# Side-chain swaps in a nanobody against an HxlR-type helix-turn-helix protein

The site on this target, a Bacteroidota HTH hxlR-type domain-containing protein, posed a problem of mixed chemistry. Its largely helical surface placed nonpolar side chains among acidic and polar ones, which are costly to bury without hydrogen-bond partners. All structures and binding outcomes described here were computed, not measured.

Target sequence: MSTYQRKTPLKNDCAIEKALHVISGKWKPAILSTLLQHNLRLKDIQQGLPEASKRALTQQLGEMLNDGLIQKKDFDVYPKRTEYSITPLGSKLVTVFESLTEFGENL

Starting nanobody: QVQLVESGGGLVQAGGSLRLSCAASGIIFRLYIMAWYRQDPGKQRALVARITSSGRTKYDDSVKGRFTISRDNAKNTVHLQMNSLKPEDTAVYYCNAEDVLIHWEYWGQGTQVTVSS

Co-folded model of the target and the binder:
């Protein structure tokens, strides 16, 4: 007779896999590391990542919004101004990126 | 807000030395390539030296062997040791920080170096 038994961790139950999932994406590390320091408009991000298509940047920004790492703020001005900023959850990535950078320097 | 504050410039006799310093705030310092540029009157800024967070350096040929760039990641500072100075080293020197992941850069206000013969 068998009981339910977890043989391998589910993807969403493993903390390190969750962390890697939300920061993985060709442009996400660059966007997140910059947002830890400044609020950005899409054009600011495009200027810093000229090799990235607008479609790819918009998609990855949408994913990071859904993951709760960044937020979007619309200013009530004309012409309309929209900025992305880091959330309290996303701000915890400061030490993560410092550690990843230090590790990468040893490769 | 990002600030890069240079210091250490001034007037020095040919053959002398100066040490330029740049203190950075408002950035995650380890994520930036740090550099020194110089600007002659009426010219564009030109790279003098740069240093990655791991300590790899690149120098303009005219300063190799005379200038040494260094950084202190714990203190968020970068330095340029300028030895065997020549009158042609006279320029405004600028600290620069470039994010290698997103092509953003920041500049200091500049510090004057004047080398008299």
């Amino acid at each position: 007779m068998s009981t339910y038994q977890r043989k391998t961790p589910l993807k969403n139950d493993c903390a390190i896999e969750k962390a890697l999932h939300v920061i993985s994406g060709k442009w996400k590390p660059a966007i997140l590391s910059t947002l830890l320091q400044h609020n950005l408009r899409l054009k600011d991000i495009q200027q810093g990542l000229p090799e990235a298509s607008k479609r790819a940047l918009t998609q990855q920004l949408g994913e990071m919004l859904n993951d709760g790492l960044i937020q979007k703020k619309d200013f009530d001005v004309y012409p309309k101004r929209t900025e992305y900023s880091i959330t309290p959850l996303g701000s915890k990535l400061v030490t993560v990126f410092e550690s990843l950078t230090e590790f990468g320097e040893n490769l | 807000q990002v600030q890069l504050v240079e210091s250490g410039g001034g007037l020095v006799q040919a053959g002398g030395s100066l040490r330029l310093s740049c203190a950075a705030s408002g950035i995650i310092f380890r994520l930036y390539i740090m550099a020194w540029y110089r600007q002659d009157p009426g010219k564009q800024r030109a790279l003098v030296a740069r240093i990655t967070s791991s300590g790899r350096t690149k120098y303009d040929d005219s300063v190799k062997g005379r200038f040494t760039i260094s950084r202190d990641n714990a203190k968020n500072t970068v330095h340029l040791q300028m030895n065997s100075l020549k009158p042609e080293d006279t320029a405004v020197y600028y600290c620069n920080a470039e994010d290698v992941l997103i092509h953003w850069e920041y500049w200091g206000q500049g510090t004057q170096v004047t080398v008299s013969s």

Residues were numbered sequentially along each chain, not by an antibody scheme. The starting nanobody, which had no reliable modelled pose, was the initial running best.

## Y to S at position 106

The first mutant swapped Y to S at position 106 in CDR3, where no contacts could be assigned. Predicted binding showed essentially no change. The pose remained uncertain, and the swap was not kept.

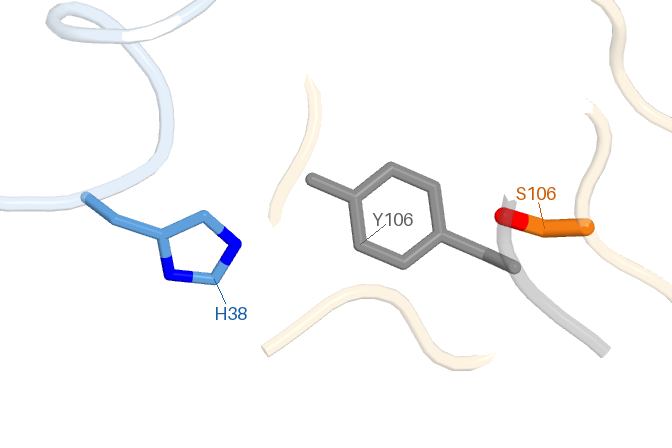
Y to S at position 106 near target H38, with the old side chain gray, the new one orange and target residues blue. Throughout, dashed lines are the polar contacts of just the one model drawn; the text counts only contacts that most of the models share.

## L to V at 31, Y to W at 32 and L to V at 101

This mutant combined two CDR1 swaps with one in CDR3, all at positions without assignable contacts. It showed a predicted loss in affinity. No dependable pose emerged to explain the loss, and the starting design stayed.

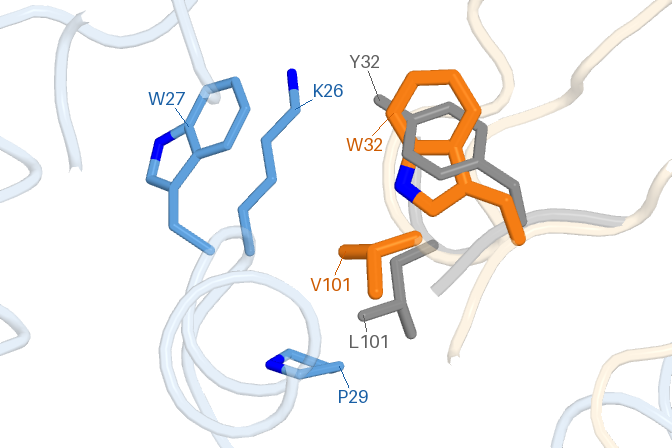
L to V at position 101 and Y to W at position 32, with target K26, W27 and P29.

## L to G at position 101

This swap removed the side chain of binder L101, whose contacts were likewise unknown. It was predicted to be strongly affinity-enhancing, and the mutant became the running best. A credible pose appeared, with G101 just grazing target A30, S33 and T34. Losing the bulk, or gaining backbone freedom, probably let CDR3 settle against this helix.

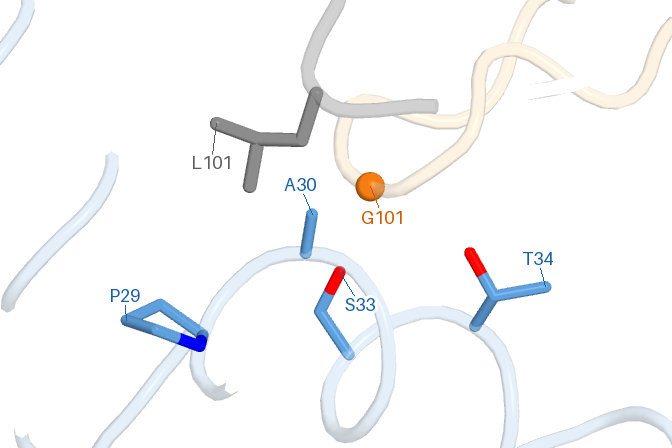
L to G at position 101, with target P29, A30, S33 and T34.

## I to W at position 102

Binder I102 in CDR3 lay against target A30, T34, L40, G48 and L49, and its backbone hydrogen-bonded to T34. For predicted binding, tryptophan was highly detrimental and was rejected. It reached target I31 and I45 but lost L40 and the hydrogen bond, while CDR1 and CDR2 lost contacts with target E98 and E105. The large ring seemingly fitted this mostly nonpolar pocket only by shifting the nanobody.

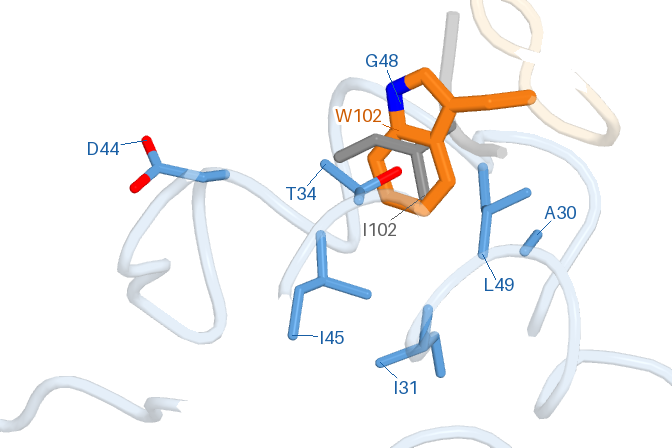
I to W at position 102, with target A30, I31, T34, I45, G48 and L49.

## L to N at position 31

Binder L31 rested on target F97 and E98. With asparagine there, predicted affinity fell sharply, and the swap was dropped. The pose became uncertain, probably because a polar amide could not replace leucine's hydrophobic contact with the phenylalanine.

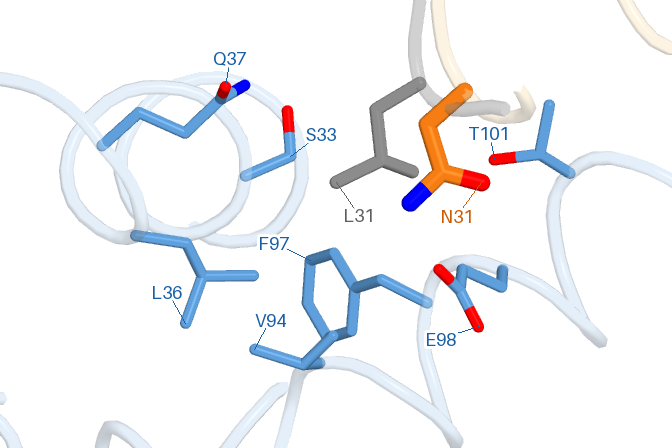
L to N at position 31, with target L36, F97 and E98.

## L to I at 31, S to A at 54 and G to R at 101

Binder L31 contacted target F97 and E98, S54 in CDR2 hydrogen-bonded to target E105 through backbone and side chain, and G101 skimmed target A30, S33 and T34. Predicted binding moved steeply downward for the triple mutant, which was discarded. No reliable pose remained. Arginine may have restored the crowding at 101, but the swaps' effects could not be separated.

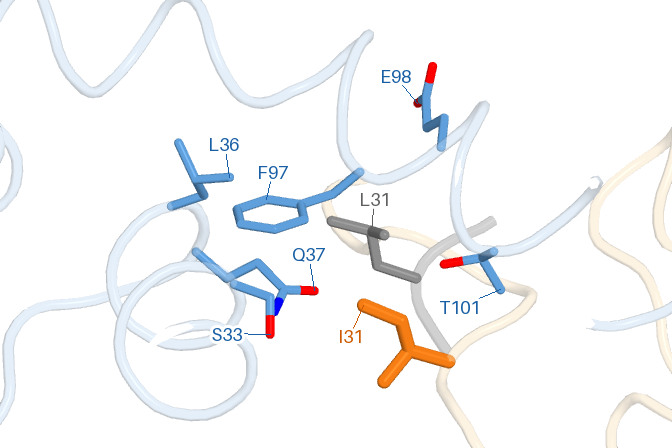
L to I at position 31, with target L36, F97 and E98.

## V to Q at position 100

Binder V100 in CDR3 made only faint contact with target S33 and T101. The glutamine mutant showed a predicted gain in affinity and became the running best. Q100 hydrogen-bonded to target E105, suggesting that its longer side chain brought a donor within reach of the acid. In CDR1, G26 and I27 gained contacts with target Q37 and I28 with L36, although Y32 lost its hydrogen bond to Q37.

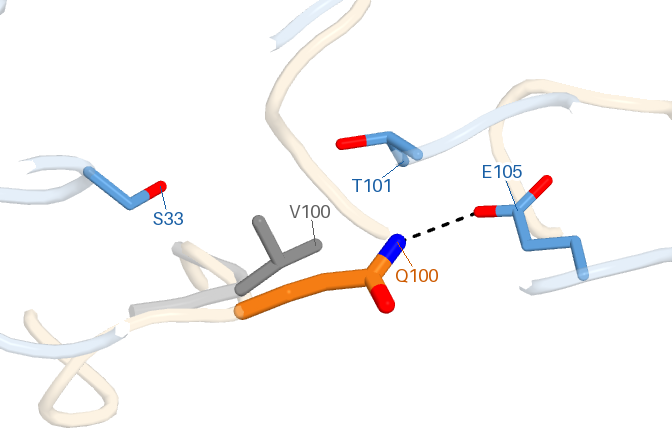
V to Q at position 100, with target S33, T101 and E105.

## T to V at 52, S to V at 54 and K to D at 58

In CDR2, T52 and S54 both touched and hydrogen-bonded to target E105, whereas K58 had no stable contact. The combination was predicted to be affinity-enhancing and became the running best. Both valines sat against E105, and V54 kept the backbone bond and also reached target E102. D58 made no lasting contact. Packing along the glutamates may have outweighed the lost hydroxyl bonds, but no single swap could be credited.

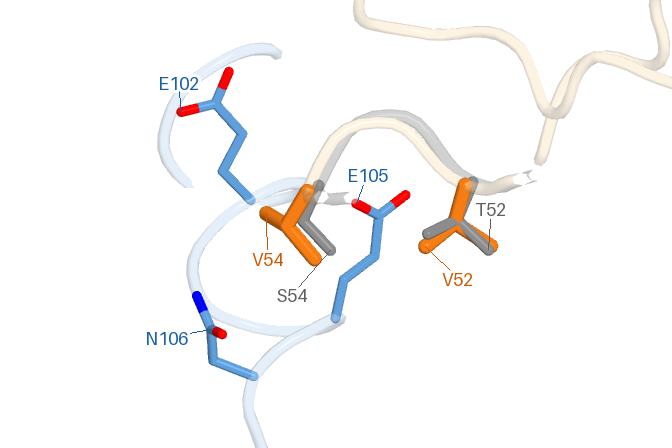
S to V at position 54 and T to V at position 52, with target E102, E105 and N106.

## G to V at position 101

Binder G101 lightly touched target A30, S33 and T34. Valine was very detrimental to predicted binding and was not kept. It packed against target A30, but binder D99 lost its hydrogen bond to target T34, and G26 and I27 lost target Q37. Even a modest side chain appeared to displace the neighbouring loops.

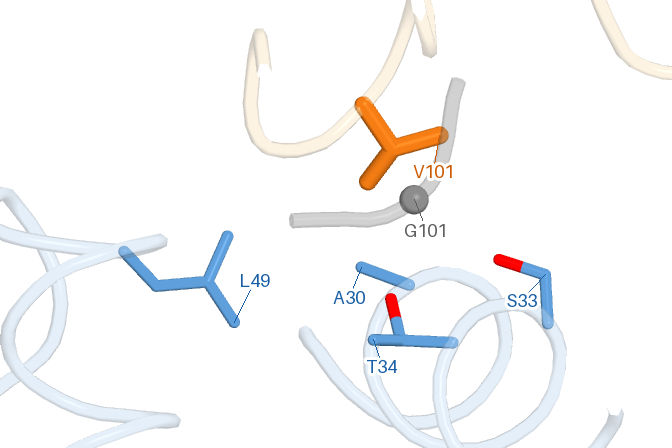
G to V at position 101, with target A30, S33, T34 and L49.

## I to E at 28, R to I at 56 and Y to F at 106

Binder I28 lay on target L36, V94 and E98, with a backbone bond to Q37. Binder R56 hydrogen-bonded to the backbone of target E105, and Y106 brushed target Q37 and H38. With these swaps, predicted affinity fell steeply, and the mutant was rejected. Its pose was unresolved. An acid beside nonpolar residues and target E98 was a plausible cause, as was losing the arginine's bond.

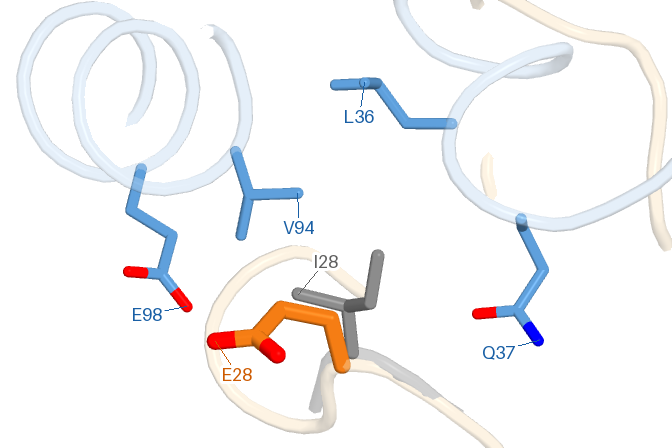
I to E at position 28, with target L36, Q37, V94 and E98.

## G to D at position 101

Aspartate replaced binder G101 at its slight contact with target A30, S33 and T34. The predicted direction of binding was sharply downward, so glycine stayed. D101 pressed on target A30 and cost the same T34 and Q37 contacts as valine, despite new contacts from binder H103 to target G48 and P50. The shared pattern implicated bulk or backbone restriction more than charge.

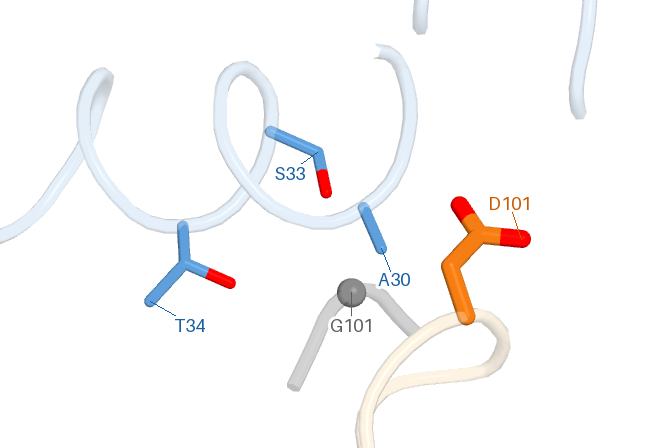
G to D at position 101, with target A30, S33 and T34.

## V to H at position 54

Binder V54 packed against target E102 and E105, with a backbone bond to E105. The histidine mutant showed a predicted loss in affinity and was set aside. H54 added a hydrogen bond to E105 but stopped packing on it, and binder I28 lost target E98. The ring was possibly too large to sit without disturbing the fit.

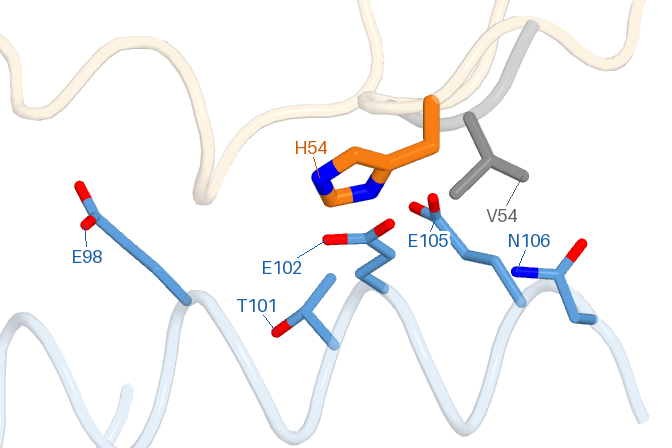
V to H at position 54, with target E102, E105 and N106.

## V to N at position 54

Asparagine next replaced binder V54 beside target E102 and E105. The swap was predicted to be affinity-lowering, and valine stayed. N54 kept the E105 contacts, lost E102 and hydrogen-bonded to target N106, while binder S53 gained a bond to E105. The extra bonds may not have repaid the cost of stripping water from the amide.

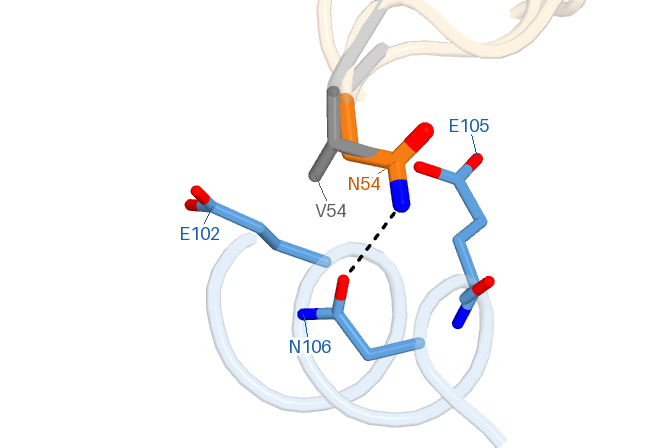
V to N at position 54, with target E102, E105 and N106.

## Y to W at 32, D to H at 99 and Y to F at 106

Binder Y32 leaned on target Q37, D99 touched and hydrogen-bonded to target T34, and Y106 grazed target Q37 and H38. Together the swaps were detrimental to predicted binding and were dropped. W32 gained a bond to Q37, H99 shifted to target S33, and F106 had no stable contact. Target T34 lost its bonds to binder positions 99 and 102, and binder G26 and I27 left Q37. These losses probably mattered, though no swap was isolated.

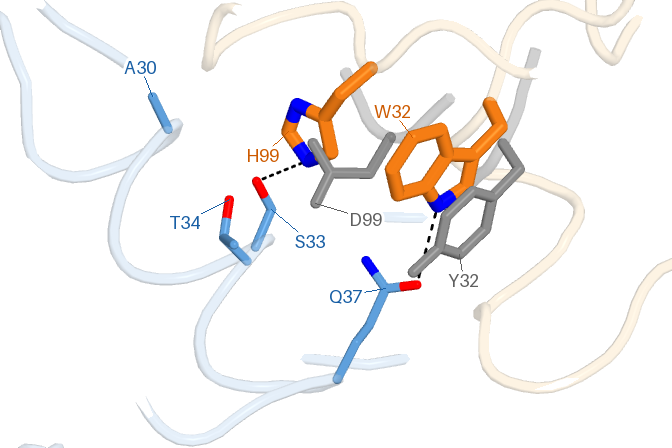
D to H at position 99 and Y to W at position 32, with target S33, T34 and Q37.

## V to T at 52, Q to V at 100 and G to L at 101

This mutant restored three starting residues. Binder V52 had packed on target E105, Q100 had hydrogen-bonded to it, and G101 had skimmed target A30, S33 and T34. Predicted affinity fell markedly, and the running best stood. The pose was lost, consistent with reversing two individually helpful swaps, at 100 and 101.

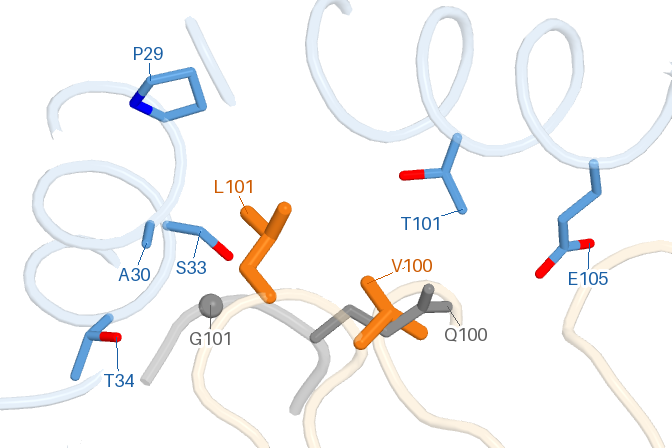
G to L at position 101 and Q to V at position 100, with target A30, S33, T34 and E105.

## V to A at position 54

This swap shortened binder V54, which contacted target E102 and E105. Predicted binding moved in neither direction appreciably, and valine was retained. A54 kept the packing and backbone bond to E105 but lost E102, which binder S53 now hydrogen-bonded. A compact side chain and the backbone bond therefore seemed sufficient.

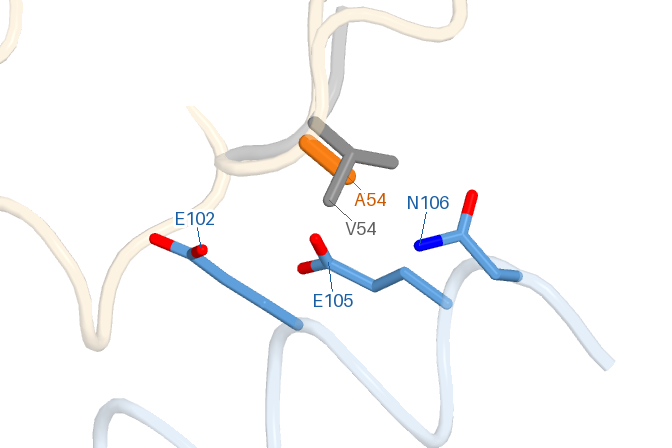
V to A at position 54, with target E102, E105 and N106.

## G to H at position 101

Histidine replaced binder G101 at its light contact with target A30, S33 and T34. The mutant showed a large predicted loss in affinity and was rejected. Like valine and aspartate, H101 met target A30 while binder D99, G26 and I27 lost their partners, again suggesting too little room for a side chain.

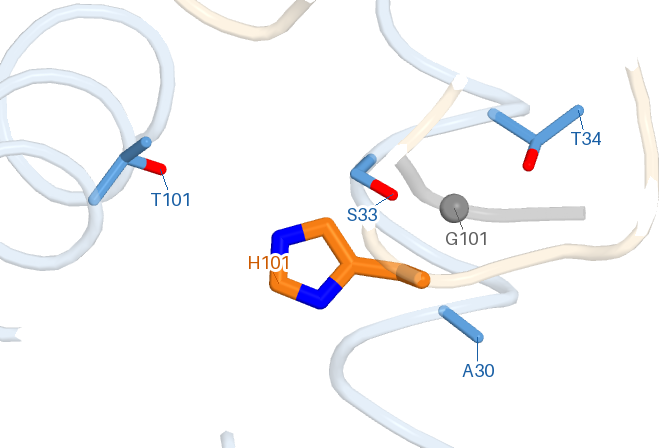
G to H at position 101, with target A30, S33, T34 and T101.

## The overall best design

The best design carried T to V at 52, S to V at 54, K to D at 58, V to Q at 100 and L to G at 101. It had a confidently modelled interface and far better predicted binding than the start.

Final sequence: QVQLVESGGGLVQAGGSLRLSCAASGIIFRLYIMAWYRQDPGKQRALVARIVSVGRTDYDDSVKGRFTISRDNAKNTVHLQMNSLKPEDTAVYYCNAEDQGIHWEYWGQGTQVTVSS

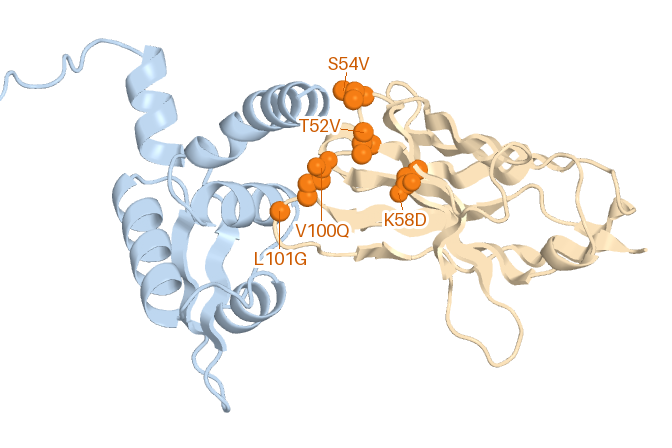
The final complex, with the target pale blue, the binder pale orange and side chains differing from the start as orange spheres.

## What the target wanted from a binder

In CDR3, the predictions favored glycine at 101, close against the target helix bearing A30, S33 and T34, and glutamine at 100 to bond with target E105. They also favored I102, an aliphatic residue in the pocket formed by target A30, T34, L40, G48 and L49. Binder D99 bonded to target T34, and W104 covered target H38, L40 and D44, though neither was tested alone.

In CDR1, the models favored nonpolar L31 against target F97, and placed I28 against target L36 and V94, with G26, I27 and Y32 around target Q37. In CDR2, they favored compact valine or alanine at 54, with V52 packing on target E105 and S53, V54 and R56 hydrogen-bonding to it.

The predictions argued against any of the tested side chains at binder position 101, tryptophan at 102, asparagine at 31, and histidine or asparagine at 54. New local contacts seldom helped when they came at the expense of those already holding the loops in place.